The target is a DUF4440 domain-containing protein from the nematode Oesophagostomum dentatum. The site is a face of beta strands and adjoining loops, with a hydrophobic middle and charged residues around it. The binder, an 86-residue helical miniprotein, rests its third and fourth helices there.

Target sequence: MSPSEEAKTVIKPLFDDYTKHMKDHELDKAAEHLDPNFVAVRVGKKAIFGREQLKKEFEESIEEYGKATSSEVTEEEYVMVGDFAVVKGHFEATSEKKGVVKGKFTQIWRKHGDTYLLLHDEVDLA

Starting binder: SKFKKFLKKAYKKVKKETKNVSPKVRKKILKIAKRVKKEALKNINNIFDAQFEALEDLGVTDDERSIINGYVARMLKDIIVFKAKQ

Co-folded model of the target and the binder:
Amino acid sequence: MSPSEEAKTVIKPLFDDYTKHMKDHELDKAAEHLDPNFVAVRVGKKAIFGREQLKKEFEESIEEYGKATSSEVTEEEYVMVGDFAVVKGHFEATSEKKGVVKGKFTQIWRKHGDTYLLLHDEVDLA
Amino acid sequence: SKFKKFLKKAYKKVKKETKNVSPKVRKKILKIAKRVKKEALKNINNIFDAQFEALEDLGVTDDERSIINGYVARMLKDIIVFKAKQ
């Protein structure tokens, strides 16, 4: 199994579960995926630090964009680097207040025992 | 090495991008970035822990944290992404 195939096999279930909980507004469950040192970055705008700030960031996003009525991730790339796994891709979401929103993301997951936790979630809007 | 040369460029990028940040906050950013650069040469698996330890050592306040994380976290991401392409 190639390093890219290994990375996808390990991370995609975690990525999908995290994304599902975020879509369903189950923020306590989503936060279980986060590394204690988690950082979310909105390129050119802001960064937040810590798992406790996830709820604040999500609420600010809902205030600005409204709820997402649909979303899709495409062109995912998975790569292992030491104890890290990198996930990159494109996303498109339909938002209540701003219509179609597109961008690119970069996530870094870090190994913790037999699983991985999300350390870095970076979004660059088109 | 190519990696060492990349790390020097990554540090210089942070230095350039922070020119308009207040001197007090910029000093903290550059100290953290320097520790991350050094740790990346020693053991890339520790670079996020090195960042966290530096944030604590420098007494980074809640008001400063968003600004500092915006620059340093992206440097860490760039380092990992560079290694992913090698």

All structures and binding effects here come from computation, and none has been measured. Each candidate adds mutations to the best binder so far, called the template, and is compared with it.

The first candidate is Lys83Val/Ala84Val, near the end of helix 4, where Lys83 rests on target Val81 and Ala84 on target Val79. The pair is predicted to be deleterious. Both valines keep those partners and the one at 84 also reaches target Val81, but binder Ile80 loses that same residue. Branched side chains, which are poorer helix formers, may unsettle the local fit.

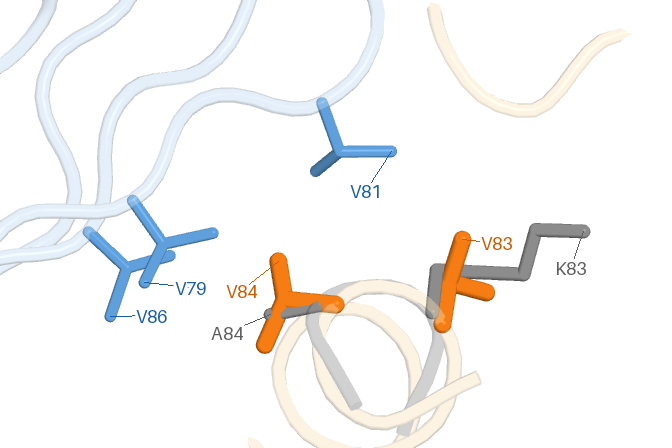
Lys83Val/Ala84Val beside target Val79, Val81 and Val86, with old side chains in gray, new ones in orange and target residues in blue. Each close-up shows one of several predicted models, with close polar atoms joined by dashes; the description keeps to bonds found in a majority of the models.

Next is Leu55Val/Arg65Ile. Leu55 has no lasting contact with the target, while Arg65 lies against target Phe49. The prediction is neutral, so the template stays. Val55 remains out of contact and Ile65 still meets the ring, suggesting that position 65 can do its job without a positive charge.

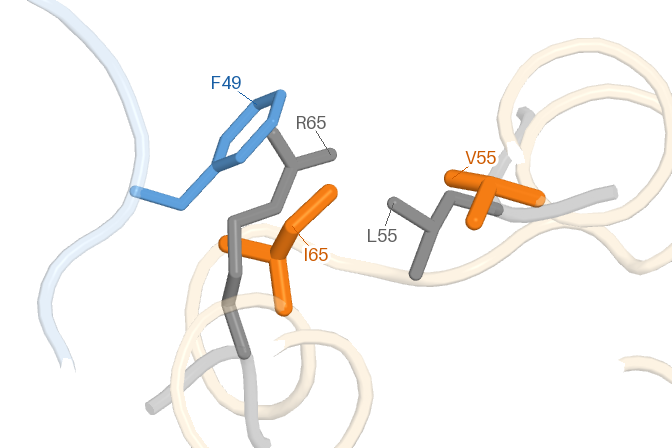
Leu55Val/Arg65Ile, shown with target Phe49.

Asp49Gln/Phe52Trp/Ala73Met alters a salt bridge to target Arg110, a ring against target Asn37 and a methyl group on target Val39, respectively. It is predicted to be strongly deleterious. Gln49 loses the bridge and Trp52 only grazes its partner. Met73 extends to target Leu119, while binder Phe48 trades target Phe84 for Asn37 and Arg110. Both the lost charge pair and the added bulk are plausible causes.

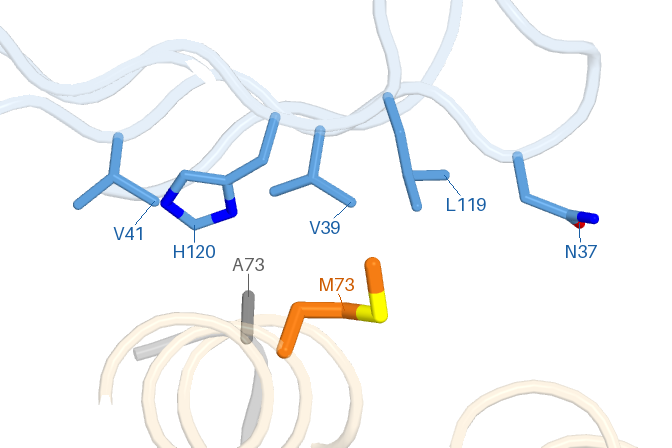
Ala73Met among target Asn37, Val39, Val41, Leu119 and His120.

In Phe52Tyr/Arg65Glu/Arg74Ser, the original residues touch target Asn37, Phe49 and Val41, in that order. This combination is predicted to be deleterious. Tyr52 moves over to target Phe49, which Glu65 also touches, and Ser74 hardly reaches the surface. Less cover for target Val41 may contribute, although the three effects cannot be separated.

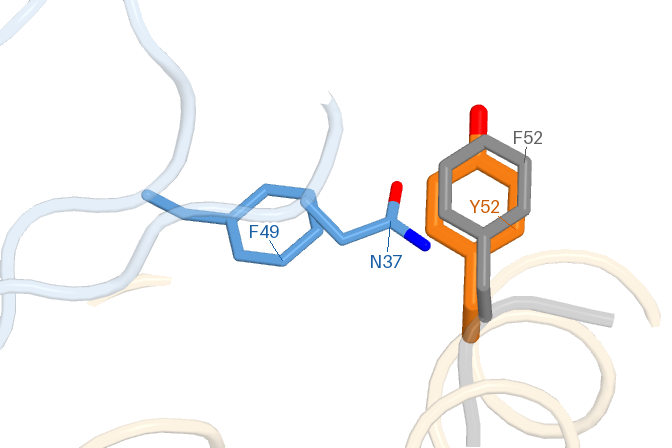
Phe52Tyr with target Asn37 and Phe49.

Asn45Lys/Arg74Leu/Val81Ala comes next. Binder Asn45 hydrogen bonds to the backbone of target Asp83, Arg74 leans on target Val41, and binder Val81 skims target Val86, Lys88 and Thr106. A strongly deleterious effect is predicted. Leu74 keeps its contact, Ala81 falls out of reach, and Lys45 stays beside the aspartate without the hydrogen bond. An opposite charge may be a poor substitute for a short amide well placed against the backbone.

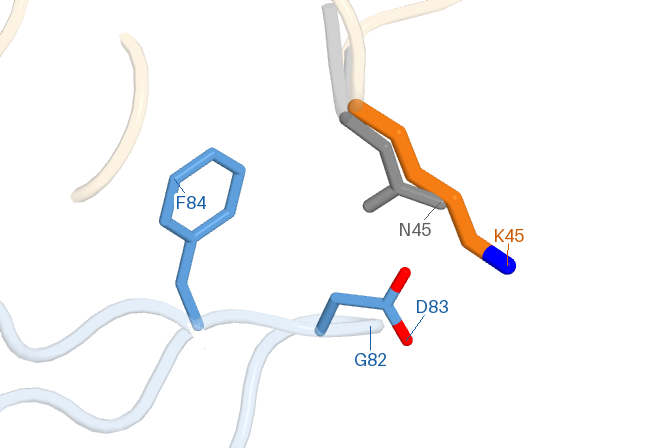
Asn45Lys at the target's Gly82, Asp83 and Phe84.

Lys77Tyr/Val81Gln changes that lightly engaged binder valine along with Lys77, which lies across target Thr106, Ile108 and His120 and forms a salt bridge with target Glu122. These mutations are predicted to be strongly deleterious. Tyr77 keeps the packing and hydrogen bonds to the threonine, but the bridge is gone and binder Arg74 leaves target Val41. Gln81 remains marginal. Lysine probably suits this spot because it offers both a nonpolar stem and a charged tip.

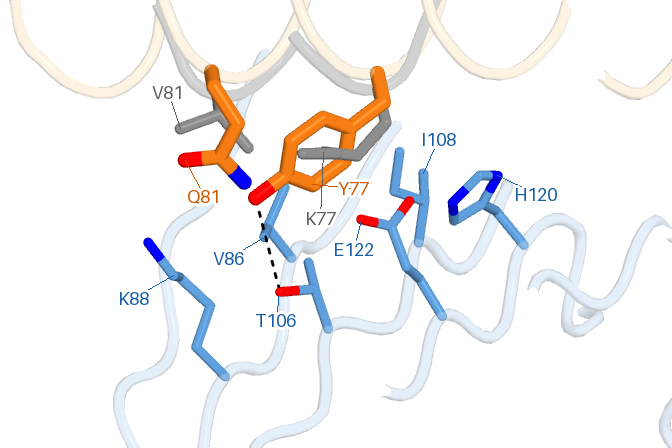
Lys77Tyr/Val81Gln facing target Val86, Lys88, Thr106, Ile108, His120 and Glu122.

Asn45Tyr/Phe52Leu/Arg74Leu replaces the residues that meet target Asp83, Asn37 and Val41. The candidate is predicted to be strongly deleterious. Both leucines retain their predecessors' partners, whereas Tyr45 gives up the backbone hydrogen bond to lie on target Val81, Gly82 and Phe84. That loss is a likely factor, but Arg74Leu has accompanied both Asn45 mutations and could share the blame.

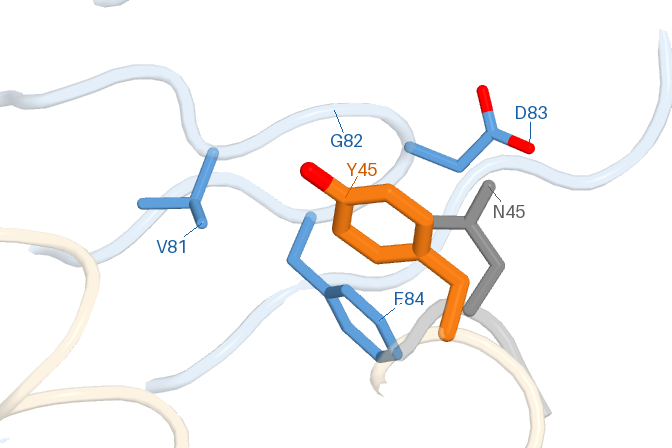
Asn45Tyr against target residues Val81 to Phe84.

Asp49Arg/Gly70Ser reverses the charge paired with target Arg110 and adds a side chain where glycine just brushes target Ala47. The predicted effect is deleterious. Arg49 finds no stable partner, and Ser70 makes only faint contact with target Ala47 and Phe49. The missing salt bridge is the simplest explanation, and it fits Asp49Gln too.

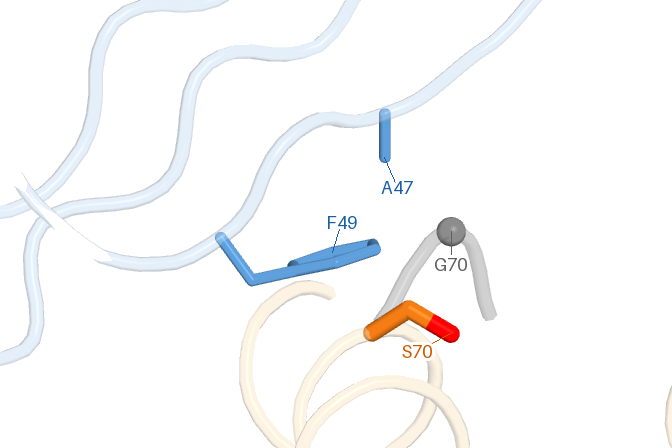
Gly70Ser near target Ala47 and Phe49.

In Phe48Tyr/Leu55Gln/Ala84Lys, Phe48 starts on target Phe84 and Leu119, Leu55 away from the interface, and Ala84 on target Val79. Together they are predicted to be deleterious. Tyr48 adds target Val39 and a hydrogen bond to target His120, and Gln55 stays out of contact. However, Lys84 brings its charge close to target Lys88, and binder Ala73 and Arg74 lose target Val39 and Val41. Repulsion and loosened packing may outweigh the new bond.

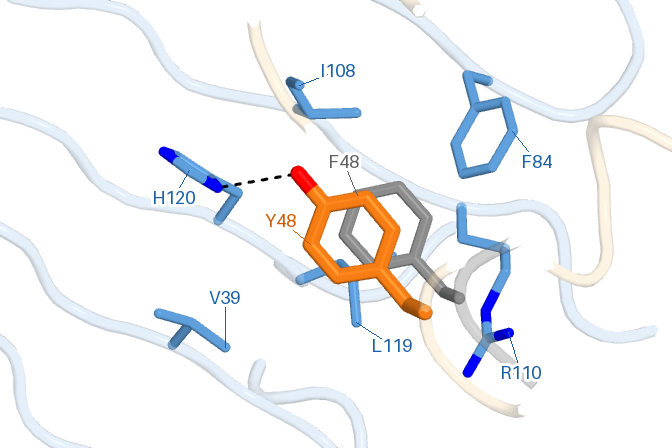
Phe48Tyr amid target Val39, Phe84, Ile108, Arg110, Leu119 and His120.

Asn45Leu/Ala73Met/Val81Glu revisits the hydrogen bond to target Asp83, the small contact on target Val39 and the valine near target Lys88. It is predicted to be strongly deleterious. Glu81 gains a salt bridge with that lysine and a hydrogen bond to target Thr106, and Met73 reaches target His120. Yet Leu45 cannot make the side-chain hydrogen bond, and binder Asn69 leaves target Phe49. The new polar contacts apparently fail to offset the changes at 45 and 73.

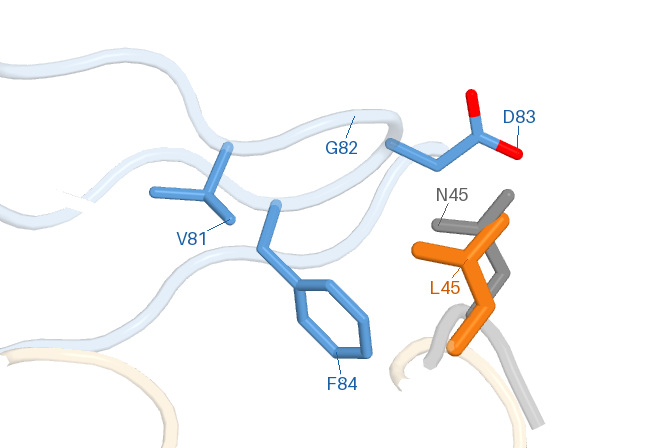
Asn45Leu alongside target Val81, Gly82, Asp83 and Phe84.

Phe52Leu/Ile80Phe shrinks the residue on target Asn37 and enlarges the one on target Val81, Phe84 and Ile108. This pair is predicted to be beneficial and becomes the template. Both positions keep their partners, and binder Ala84 now also touches target Val86. An aromatic ring plausibly fills the hydrophobic patch better than isoleucine, although neither mutation is tested alone. Leu52's presence here also makes it a less likely culprit in its earlier combination.

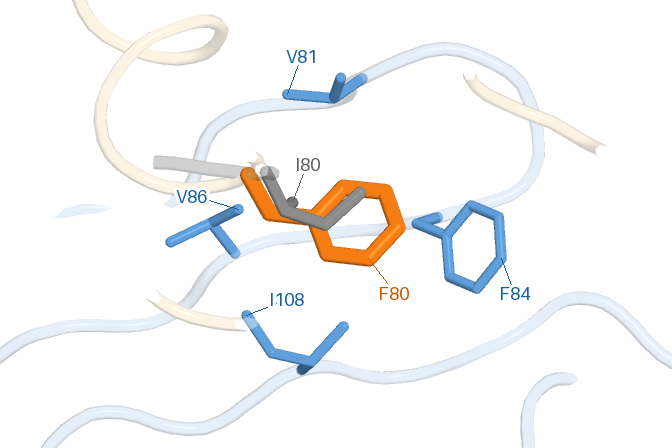
Ile80Phe over target Val81, Phe84, Val86 and Ile108.

Ser66Asn/Gly70Leu/Ala73Ser runs along one face of helix 4. Ser66 hydrogen bonds to the backbone of target Ala47, Gly70 hardly touches that residue, and Ala73 sits on target Val39. The prediction is beneficial, and all three are carried forward. Asn66 bonds to the backbone of target Phe49 instead, Leu70 settles onto the alanine, and Ser73 keeps the valine contact. Leucine may fill space left by glycine while also steadying the helix.

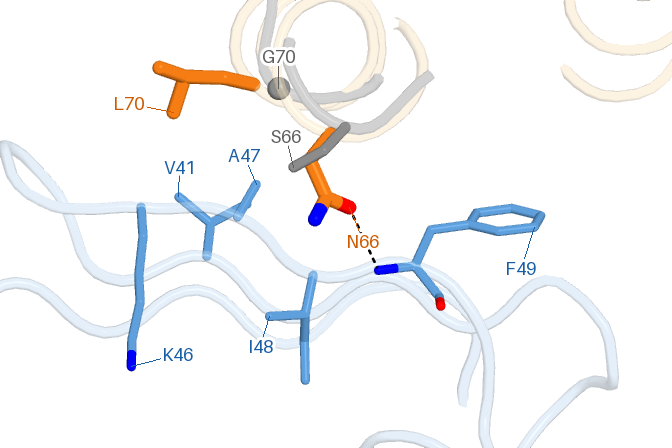
Ser66Asn/Gly70Leu next to target Val41, Lys46, Ala47, Ile48 and Phe49.

Asn66Tyr/Ser73Leu enlarges two of those residues, the one bonded to target Phe49 and the one on target Val39. It is predicted to be strongly deleterious. Tyr66 loses the hydrogen bond and only brushes target Ala47, while Leu73 spans target Val39 and Val41. As with methionine, a larger residue at 73 may hold the helix away from the sheet.

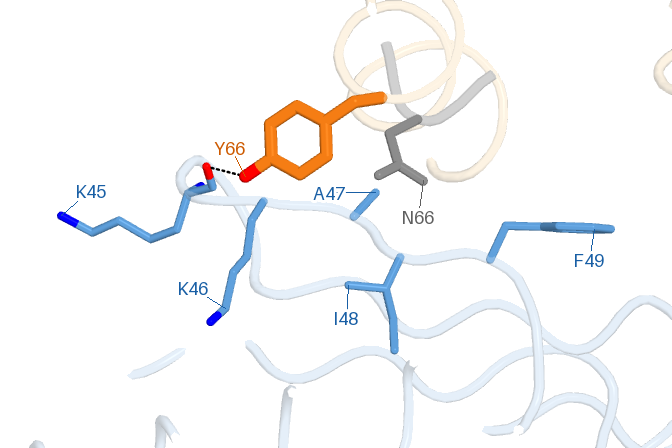
Asn66Tyr by the target strand from Lys45 to Phe49.

Next comes Asn69Leu/Arg74Met. In the current template, Asn69 touches target Val39, and Arg74 lies on target Val41 and Val43 while forming a salt bridge with target Glu122. These mutations are predicted to be beneficial and join the template. Leu69 covers target Val39 and Phe49, and Met74 keeps all three neighbors without the bridge. Binder Phe48 adds target Ile108 and His120, and Leu52 adds target Phe49, though binder residues 66, 70 and 73 each lose a contact. Nonpolar side chains probably match this valine-rich surface better.

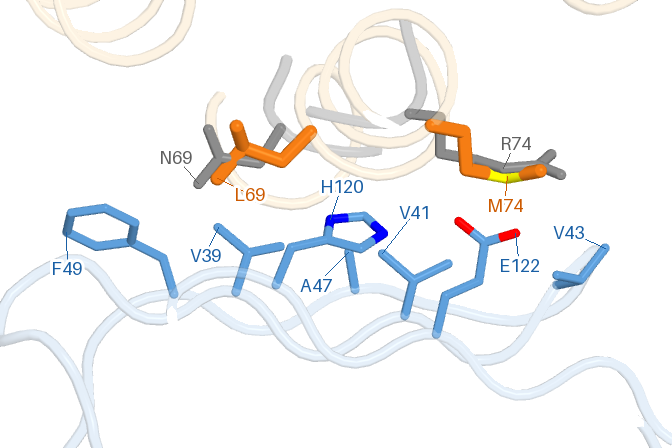
Asn69Leu/Arg74Met with target Val39, Val41, Val43, Phe49 and Glu122.

For Ile44Phe/Leu69Val/Ala84Pro, Ile44 begins at the fringe of target Val81, Leu69 on target Val39 and Phe49, and Ala84 on target Val79 and Val86. The outcome is predicted to be strongly deleterious. Phe44 and Val69 keep similar contacts, but Pro84 trades both partners for target Val81, and binder Asn45 loses target Asp83. Proline may distort the end of the helix, and the lost hydrogen bond could add to the cost.

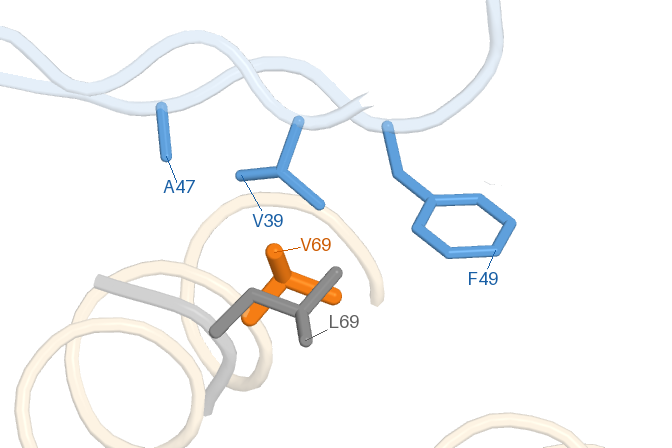
Leu69Val with target Val39, Ala47 and Phe49.

Leu70His/Met74Ser puts polar groups where leucine now meets target Lys46 and methionine meets target Val41, Val43 and Glu122. It is predicted to be neutral and is not adopted. His70 hydrogen bonds to the backbone of target Arg42, Gly44 and Lys45, Ser74 to target Glu122, and binder Asn66 to target Ala47 and Gln53. These bonds may compensate for the lost hydrophobic cover, an exchange the earlier Arg74Ser candidate lacked.

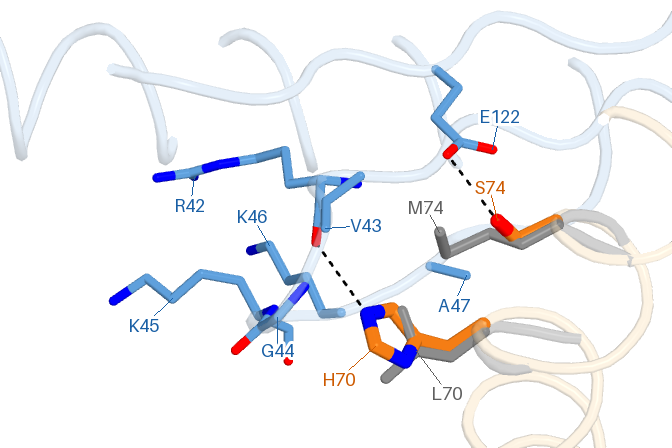
Leu70His/Met74Ser near target residues Arg42 to Ala47 and Glu122.

Asn66Ile/Ala84Trp changes the asparagine now resting on target Ala47 and the alanine on target Val79 and Val86. A strongly deleterious result is predicted. Ile66 adds target Ile48, and Trp84 spreads to target Glu77 and Lys88, while binder Val81 loses that lysine. The contacts alone do not explain so large a penalty. Crowding at 84 or the loss of a polar group at 66 is possible.

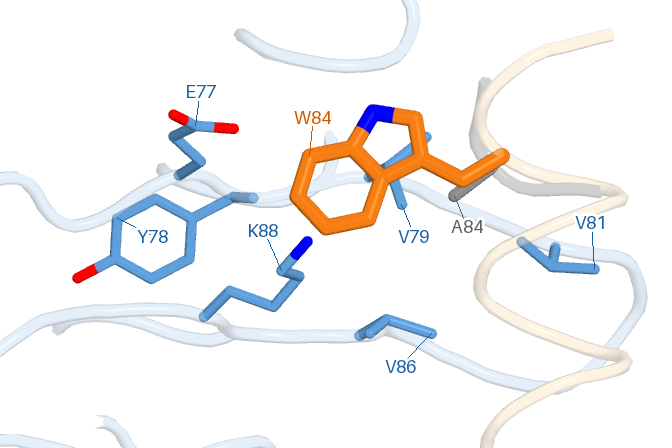
Ala84Trp among target Glu77, Val79, Val81, Val86 and Lys88.

Phe48His/Lys83Arg replaces the ring on target Phe84, Ile108, Leu119 and His120, plus the lysine on target Val81. The pair is predicted to be neutral, leaving the template unchanged. His48 keeps only target Phe84 and Leu119, and Arg83 barely reaches the valine. Binder residues 66, 70 and 73 regain contacts, which may balance those losses.

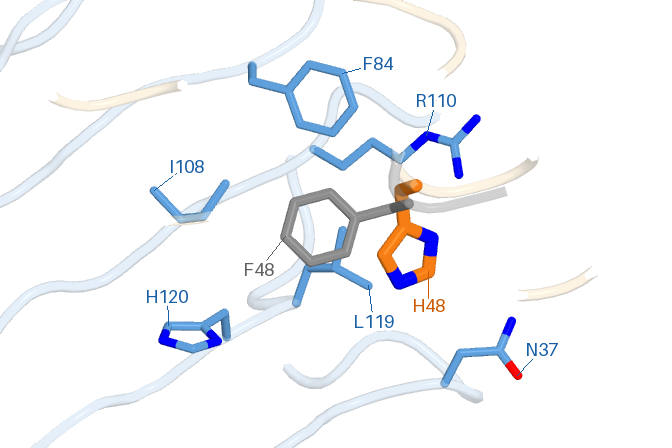
Phe48His surrounded by target Phe84, Ile108, Arg110, Leu119 and His120.

The best design overall therefore carries Phe52Leu/Ser66Asn/Asn69Leu/Gly70Leu/Ala73Ser/Arg74Met/Ile80Phe. Its modelled interface is confident, and it is predicted to bind far better than the starting design.

Final binder: SKFKKFLKKAYKKVKKETKNVSPKVRKKILKIAKRVKKEALKNINNIFDAQLEALEDLGVTDDERNIILLYVSMMLKDIFVFKAKQ

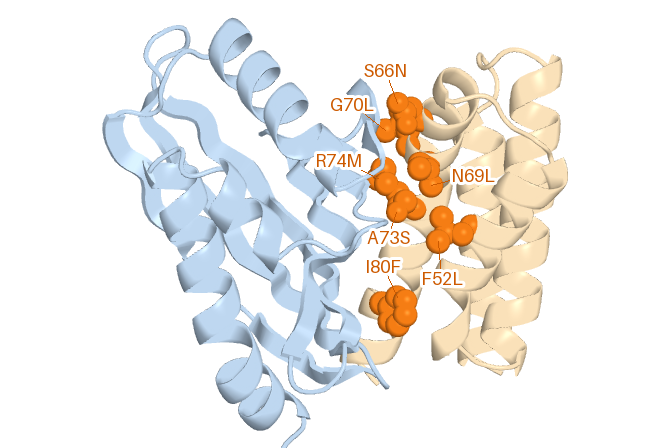
The whole final complex, with the target in pale blue, the binder in pale orange and side chains that differ from the start as orange spheres.

For this target, the predictions favor hydrophobic cover of the sheet, held by a few polar anchors. On the binder, that means Phe80 over target Val81, Phe84 and Ile108, Leu69 over target Val39 and Phe49 with Leu52 nearby, and Met74 over target Val41 and Val43. Position 48 suits a ring against target Phe84 and Leu119. The anchors to keep are Asn45 on the backbone of target Asp83, Asp49 paired with target Arg110, and Lys77 paired with target Glu122.

The predictions also favor small residues at binder positions 73 and 84, where serine ends up hydrogen bonded to target His120 and alanine fits against target Val79 and Val86, and a compact polar residue at 66. Position 70 accepts leucine, or histidine when paired with Ser74, and position 65 tolerates isoleucine. What to avoid is removing the anchors, adding bulk at 66, 73 or 84, and placing proline or a positive charge at 84, near target Lys88. Because every candidate combines mutations, each of these preferences is an inference, and extra contacts alone are no sign of stronger predicted binding.